Designing a minibinder against an arthropod peptide-methionine (R)-S-oxide reductase

Target sequence: MATSFVVDRENLKQRLTNLQYNVTQNGYTEEPFTGEYNNCNDGGIYSCIVCEQQLFTSETKYESGCGWPAFFDSLDMNKLCFKPDYKKAPRIRTEITCAKCDAHLGHLFENGPKPTGKRYCINSASLKFERFPQQHS

Starting binder, 69 residues: QEEKNEGNGEDEDSEEEEIIRILMRIFQRIFQRLYKILKKEGNEEALEEFEKLRKFFVKLMKLFGLDDQ

Predicted complex (target, then binder):
């Protein structure tokens, strides 16, 4: 709960698309198979679109087929918050939010691949991707 | 006693689920490329049919318990 980051919602409405705003601020889930990063295979870092905290690396991204970007691990568990989500009772899911700004990211499931067995199922609309620098002579 | 239906049912369910997972991964790979092509062409009728296909795959995921967000 306690975050020191102050969110300026009017600024967010100006710089985020409607989808990005609704996903991160209102807990919406983007439509499956539509996300910008579903098929992204480039090497790089995925950061929170709201506060730019680095959350996932491309090296843990995998092809789940679930319709959203999936990661089997995070960069740093302390940069994520995990909360029970009762919206689909009696099924209880685990919501993932950004620890810095509380932006909704997606959900955590226990049906992921080795080595973690975890699936971080994340909305593309919550993420900003930055490629690793390419080496040039 | 190799032909016990219970054993065959489990094997068939596992094989069917694996096939569905493969189909979902293939669809996930191709969806954005096809959508971008159709959008560039401005073909609204084809985009509507493609949206029906996306919804079909969403229903298929739910049927096999693969819808997890």

The site on this reductase consists mostly of loops. The binder's first helix lies across target Phe33, Asn38, Asn39 and the stretch from Glu63 to Gly67, while its second helix meets target Glu31, Pro32 and Phe33. Its tail reaches target Arg91, Arg119 and a patch around Trp68. Every structure and binding verdict here is computed, and nothing has been measured. All swaps are in the binder, and each round is compared with the baseline, meaning the best design so far.

1. I'd call Phe27Trp with Gln32Lys a predicted loser for binding. In the baseline, Phe27 rests against target Phe33, and Gln32 hydrogen-bonds to the backbone of target Gly35. The variant has no reliable pose, so its contacts are unknown. A larger ring might crowd Phe33, or lysine might suit the backbone bond poorly.

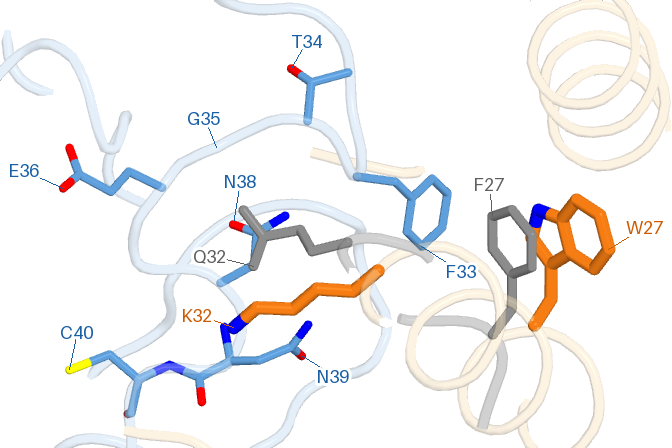
Phe27Trp and Gln32Lys overlaid on the earlier pose near target Phe33 and Gly35, with old side chains gray, new ones orange and target residues blue. These views use one predicted model apiece and draw its polar contacts as dashes; a bond that most other predictions lack is treated as absent in the text.

2. In the Val58Arg, Asp68Asn variant, predicted recognition of the target is far poorer than in the baseline. Val58 sits against target Pro32 and Phe33, and Asp68 forms salt bridges with target Arg91 and Arg119. No dependable pose emerges. Adding charge at a nonpolar contact and removing it from a salt bridge could both be costly.

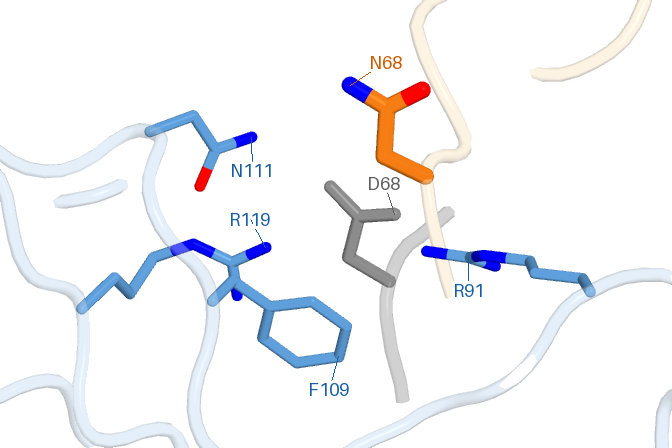
Asp68Asn overlaid on the earlier pose, with target Arg91, Phe109 and Arg119.

3. The next change is Gln28Phe plus Arg54Tyr, and the modelled hold on the target is looser. Gln28 hydrogen-bonds to the backbone of target Asn38, Gly65 and Gly67, which a phenyl ring cannot do. Tyrosine likewise cannot replace Arg54's salt bridge to target Glu31. Either loss might matter, though the variant's placement is too uncertain to say.

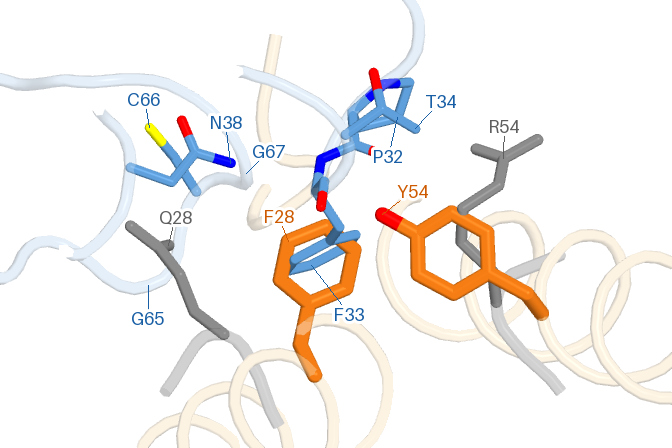
Gln28Phe and Arg54Tyr overlaid on the earlier pose, with target Pro32, Phe33, Asn38 and Gly65.

4. Looking at Arg25Asn, Asp67Trp and Asp68Asn, the computed binding verdict is strongly unfavorable. Arg25 lies against target Glu63, and Asp67 only grazes target Trp68. The variant finds no trustworthy pose. Stripping two acids from a tail beside target arginines is a plausible cause, but Asp68Asn again has company and can't take the blame alone.

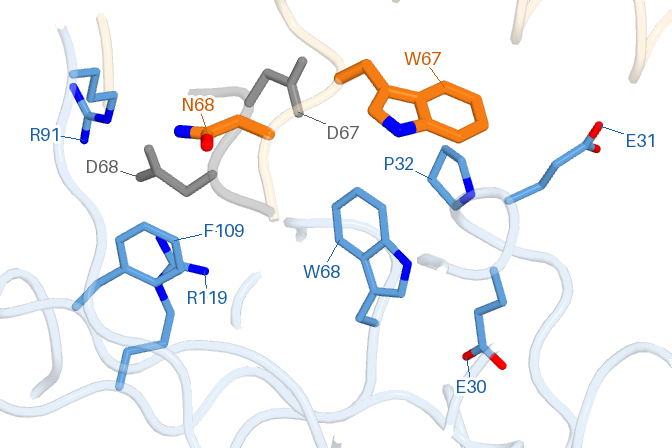
Asp67Trp and Asp68Asn, with target Trp68, Arg91 and Arg119.

5. The predicted effect of Arg29Phe and Gln69Arg on target engagement is a large reduction, with no convincing pose. Phenylalanine cannot keep Arg29's salt bridge to target Glu63. Gln69 nestles against target Thr29, Trp68 and Cys121, with its backbone bonded to target Arg93, so an arginine there may be too long or may meet charge repulsion.

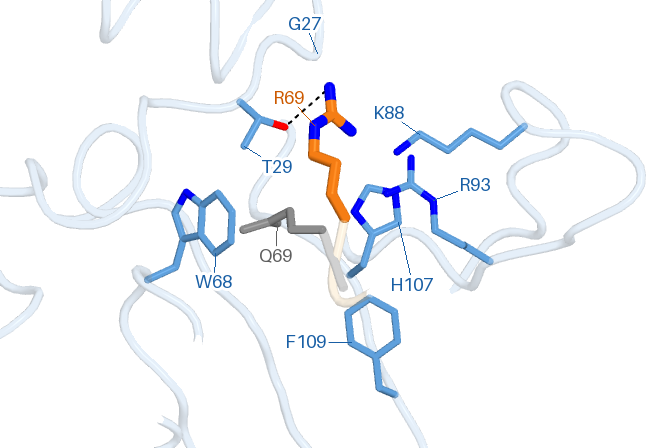
Gln69Arg, with target Thr29, Trp68, Arg93 and His107.

6. Judged against the baseline, Gln32Leu, Leu66Phe and Asp67Glu confer greatly diminished predicted binding. Leucine gives up Gln32's hydrogen bond to target Gly35, while Leu66 has no lasting target contact and Asp67 has very little. With the variant's pose unresolved, these contacts don't identify a cause.

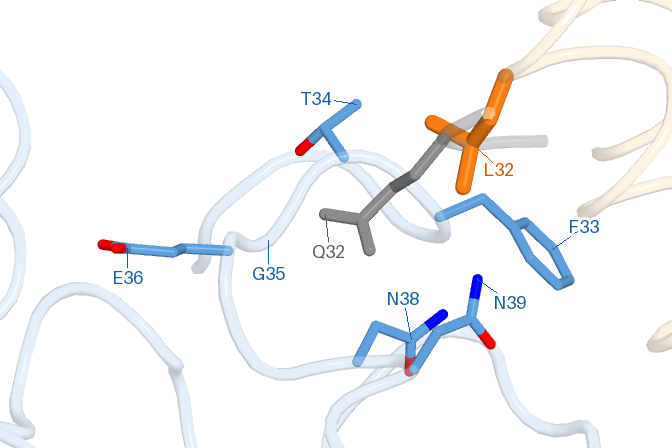
Gln32Leu, with target Thr34, Gly35, Glu36 and Asn39.

7. I'd call Phe57Tyr with Asp67Glu a heavy loser in the prediction. Phe57 only brushes target Phe33, as Asp67 does target Trp68. Both swaps are chemically modest, adding a hydroxyl and a methylene, yet the variant cannot be placed reliably. Such light contacts don't explain so large a drop.

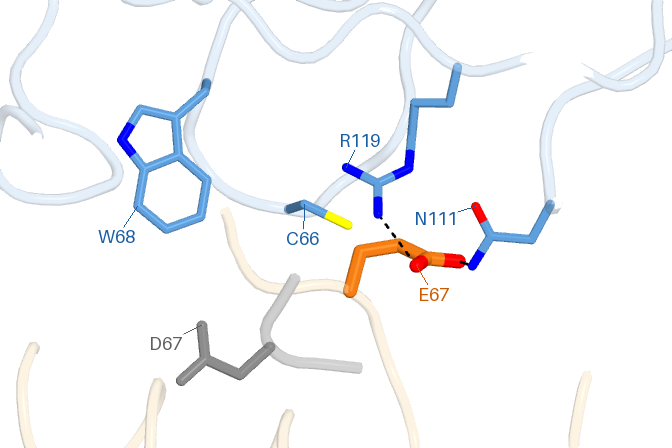
Asp67Glu, with target Trp68, Asn111 and Arg119.

8. In the Arg25Tyr, Phe57Gln variant, modelled recognition is much poorer, and the pose is again uncertain. Tyrosine removes a positive charge beside target Glu63, and glutamine removes a ring at the edge of target Phe33. Phe57 might help hold the binder's helices together, but that is a guess.

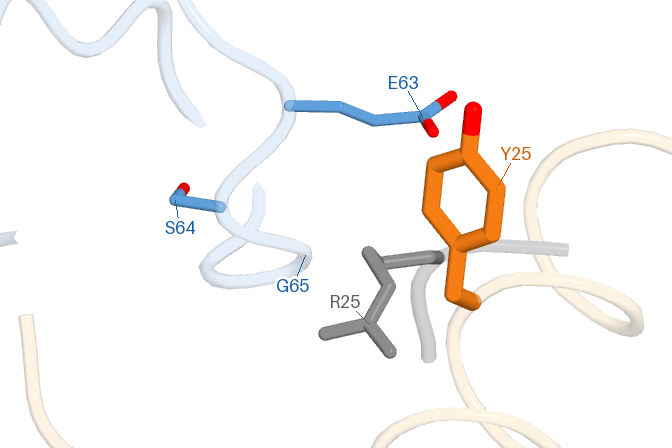
Arg25Tyr overlaid on the earlier pose, with target Glu63, Ser64 and Gly65.

9. With Gln28Ser, Phe31Asp and Arg54Lys, the predicted hold is neither tighter nor looser. The binder shifts, and Ser28 makes only glancing contact where Gln28 had several hydrogen bonds. Position 31 trades packing on target Phe33 and Thr34 for a hydrogen bond to target Asn39. Lys54 bonds to the backbone of target Phe33, leaving binder Lys62 to pair with target Glu31. Binder Arg29 loses target Glu63, but Asp68 gains target Arg93 and Phe57 settles against target Phe33. Gains seem to offset losses, and the baseline stays.

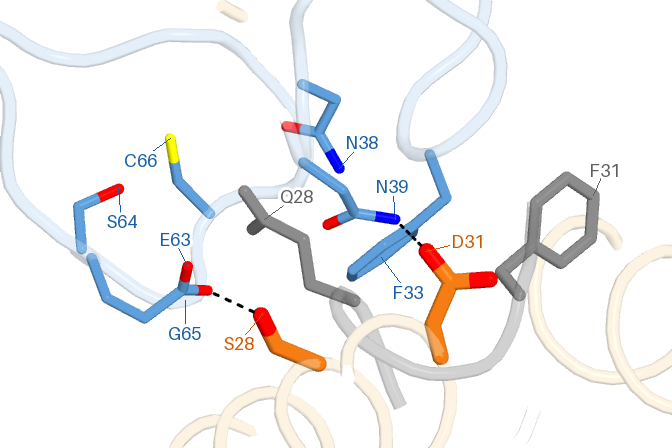
Gln28Ser and Phe31Asp, with target Phe33, Asn39, Glu63 and Gly65.

10. Looking at Gln28His and Gln69Trp, the predicted verdict on binding is very unfavorable, with no credible pose. Both swaps replace a flexible amide with a rigid ring. Histidine may miss the target backbone atoms that Gln28 reaches, and tryptophan may not fit between target Thr29, Trp68 and Cys121.

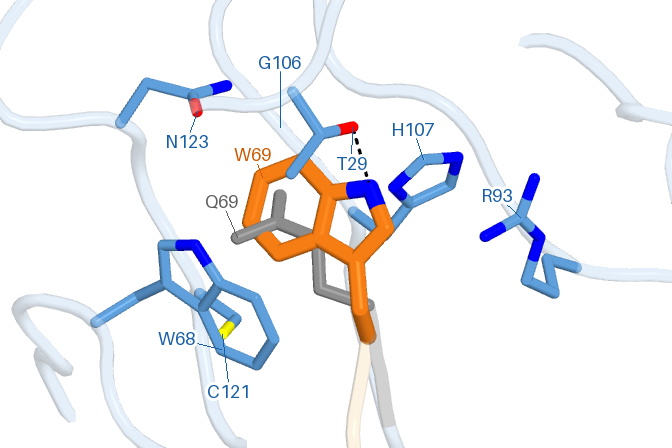
Gln69Trp, with target Thr29, Trp68, His107 and Cys121.

11. The computed effect of Phe50Leu and Met61Arg on engagement is an improvement, and this becomes the baseline. Position 50 has no sustained target contact either way. Met61 lies against target Phe33 and Cys66, whereas Arg61 hydrogen-bonds to the backbone of target Cys66 and leans on target Trp68. Binder Gln69 also gains a hydrogen bond to target Thr29. Arginine's long stem and donor-rich tip plausibly suit this mix of rings and backbone, though Leu50 could contribute indirectly.

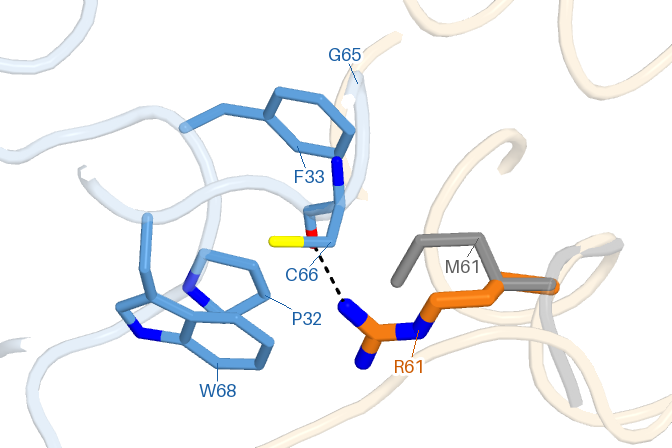
Met61Arg, with target Phe33, Cys66 and Trp68.

12. Against the new baseline, Arg29Asn and Phe31Glu confer sharply diminished modelled binding, without a reliable pose. They remove the salt bridge to target Glu63 and a ring contact with target Phe33. Round 9 tolerates similar losses, but in a shifted pose with replacement contacts, which may be unavailable here.

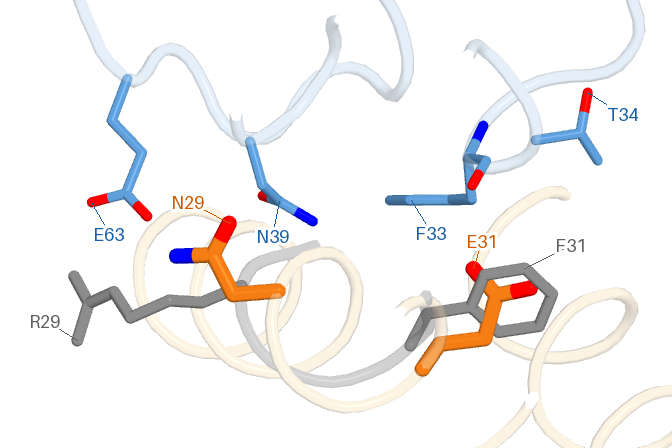
Arg29Asn and Phe31Glu overlaid on the earlier pose, with target Phe33, Asn39 and Glu63.

13. I'd expect Gln28Asn, Arg61Trp and Gln69Val to be a big loser for binding. The variant's pose is undetermined, and all three swaps disturb hydrogen bonds. Gln28 and Arg61 both bond to the backbone of target Cys66, and Gln69 now bonds to target Thr29, Asn123 and the Cys121 backbone. Asparagine has less reach, tryptophan has a different shape, and valine's side chain cannot hydrogen-bond.

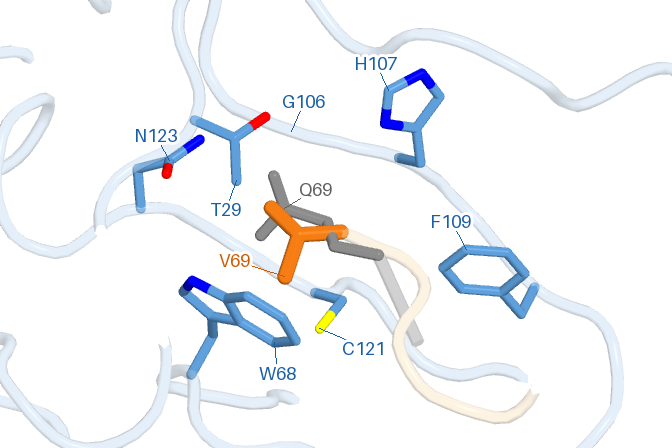
Gln69Val, with target Thr29, Trp68, Cys121 and Asn123.

14. In the Arg29Leu, Gln32Glu variant, predicted recognition is far below the baseline, and no firm pose appears. Leucine can't pair with target Glu63. Glutamate lacks the amide donor of Gln32, which bonds to the backbone of target Thr34 and Gly35. Making this helix more negative near target Glu36 and Glu63 may be the problem.

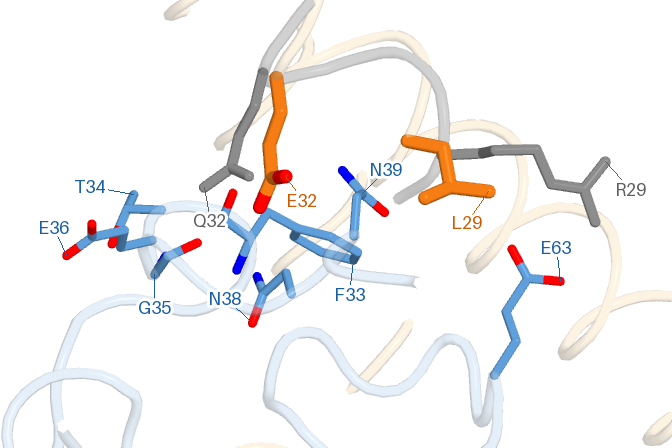
Arg29Leu and Gln32Glu overlaid on the earlier pose, with target Gly35, Glu36 and Glu63.

15. Here the change is Met24Ala with Arg25Gln, and the computed hold is looser. Ala24 only skims target Gly65, where Met24 packs. Gln25 touches target Ser64 and Gly65 but loses Arg25's contact with target Glu63. Further off, binder Arg61 leaves target Trp68, and Asp67 loses contacts with target Asn111 and Arg119. The lost positive charge is one plausible cause, though neither swap is tested alone.

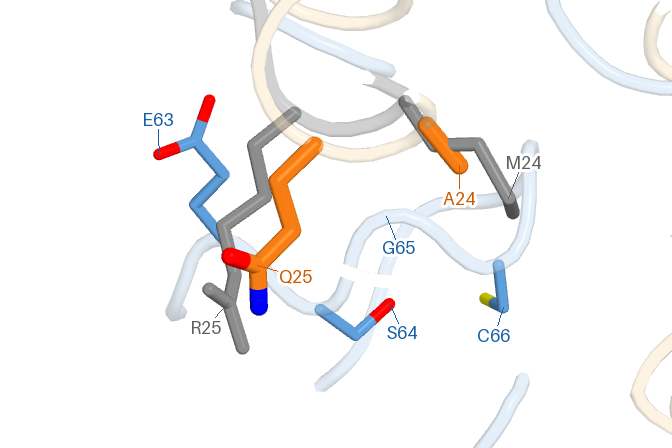
Met24Ala and Arg25Gln, with target Glu63, Ser64 and Gly65.

16. Looking at Asn5Asp, Gly9Ser and Met24Ser, the modelled binding verdict is favorable, so all three are carried forward. Positions 5 and 9 make no persistent target contact. Ser24 still packs against target Gly65, suggesting that methionine's bulk is unnecessary, and binder Arg61 moves from target Trp68 onto Phe33 and Cys66. These small adjustments don't clearly explain the gain.

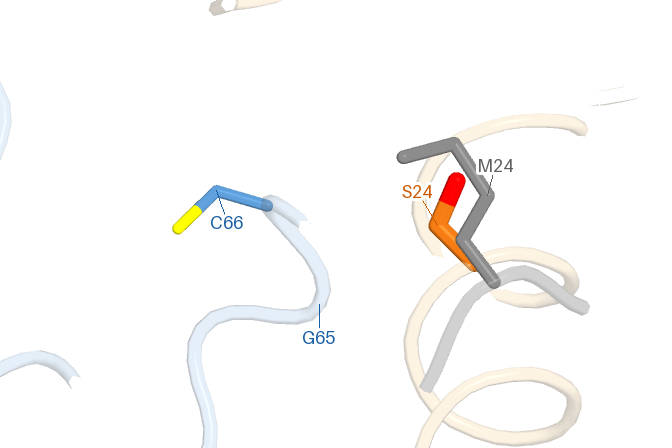
Met24Ser, with target Gly65 and Cys66.

17. The predicted effect of Gln32Leu and Asp67Glu is improved engagement, making this the baseline. Leu32 trades hydrogen bonds to target Thr34, Gly35 and Asn39 for packing against target Glu36. Glu67 stays against target Arg119 but loses that salt bridge and a bond to target Asn111. Binder Arg29 and Arg61 each lose some packing. Meanwhile binder Gln28 gives up target Asn39 and gains backbone bonds to target Gly65 and Trp68, so better seating of Gln28 may be the benefit. The same two swaps appear in round 6, which suggests that the drop there depends on Leu66Phe or on the older baseline.

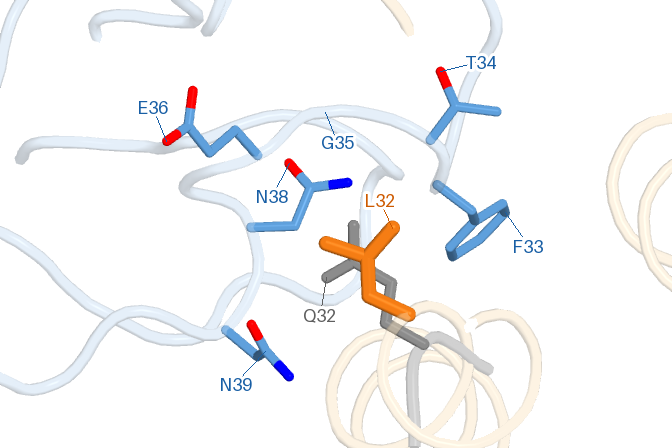
Gln32Leu, with target Thr34, Gly35, Glu36 and Asn39.

18. Judged against the baseline, Asn8Phe and Glu10Tyr confer essentially no change in predicted binding, and they are not kept. Both sit in the binder's N-terminal loop, with no regular target contact before or after, so the new rings apparently have nothing to pack against.

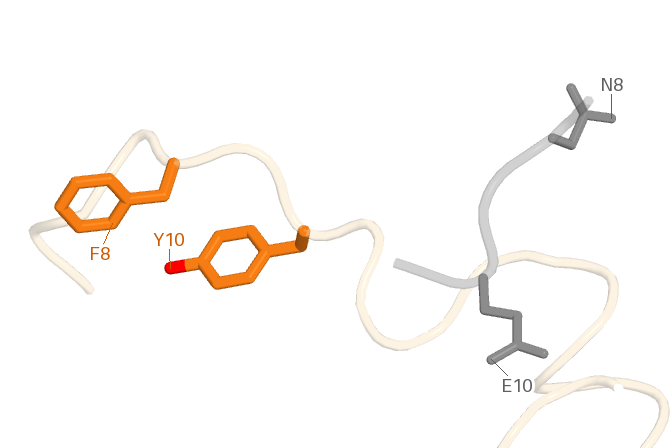
Asn8Phe and Glu10Tyr, with the old binder overlaid on the new pose and no target residue close enough to draw.

The best design is the one from round 17, carrying Asn5Asp, Gly9Ser, Met24Ser, Gln32Leu, Phe50Leu, Met61Arg and Asp67Glu. It has a confidently modelled interface and is predicted to bind far better than the start.

Final sequence: QEEKDEGNSEDEDSEEEEIIRILSRIFQRIFLRLYKILKKEGNEEALEELEKLRKFFVKLRKLFGLEDQ

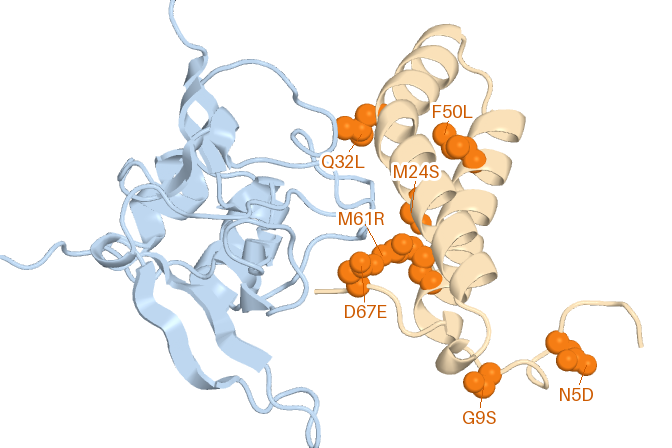
The final complex, with the target pale blue, the binder pale orange and the side chains that differ from the start as orange spheres.

So what does this target want? The predictions favor a nonpolar cluster around target Phe33, supplied by binder Phe27, Phe31 and Val58, with Arg54 and Arg61 also lying against the ring. They favor hydrogen-bonding side chains with enough reach for the target's exposed backbone: Gln28 for Asn38 and Gly65 through Trp68, and Arg61 for Gly65. A small serine serves at binder position 24, and leucine at 32.

The favored charges complement the site, with binder Arg25 and Arg29 beside target Glu63, Arg54 at target Glu31, and the acidic Glu67 and Asp68 by target Arg119 and Arg91. The binder ends best in Gln69, which packs against target Trp68 and hydrogen-bonds to target Thr29 and Asn123.

The predictions argue against rings at binder position 28, replacing Gln69, and neutralizing Arg25, Arg29 or Asp68, while rings at 8 and 10 add nothing. Every round combines swaps, so these are patterns rather than verdicts on single residues, and round 9 suggests that a shifted pose can meet the site's needs in other ways.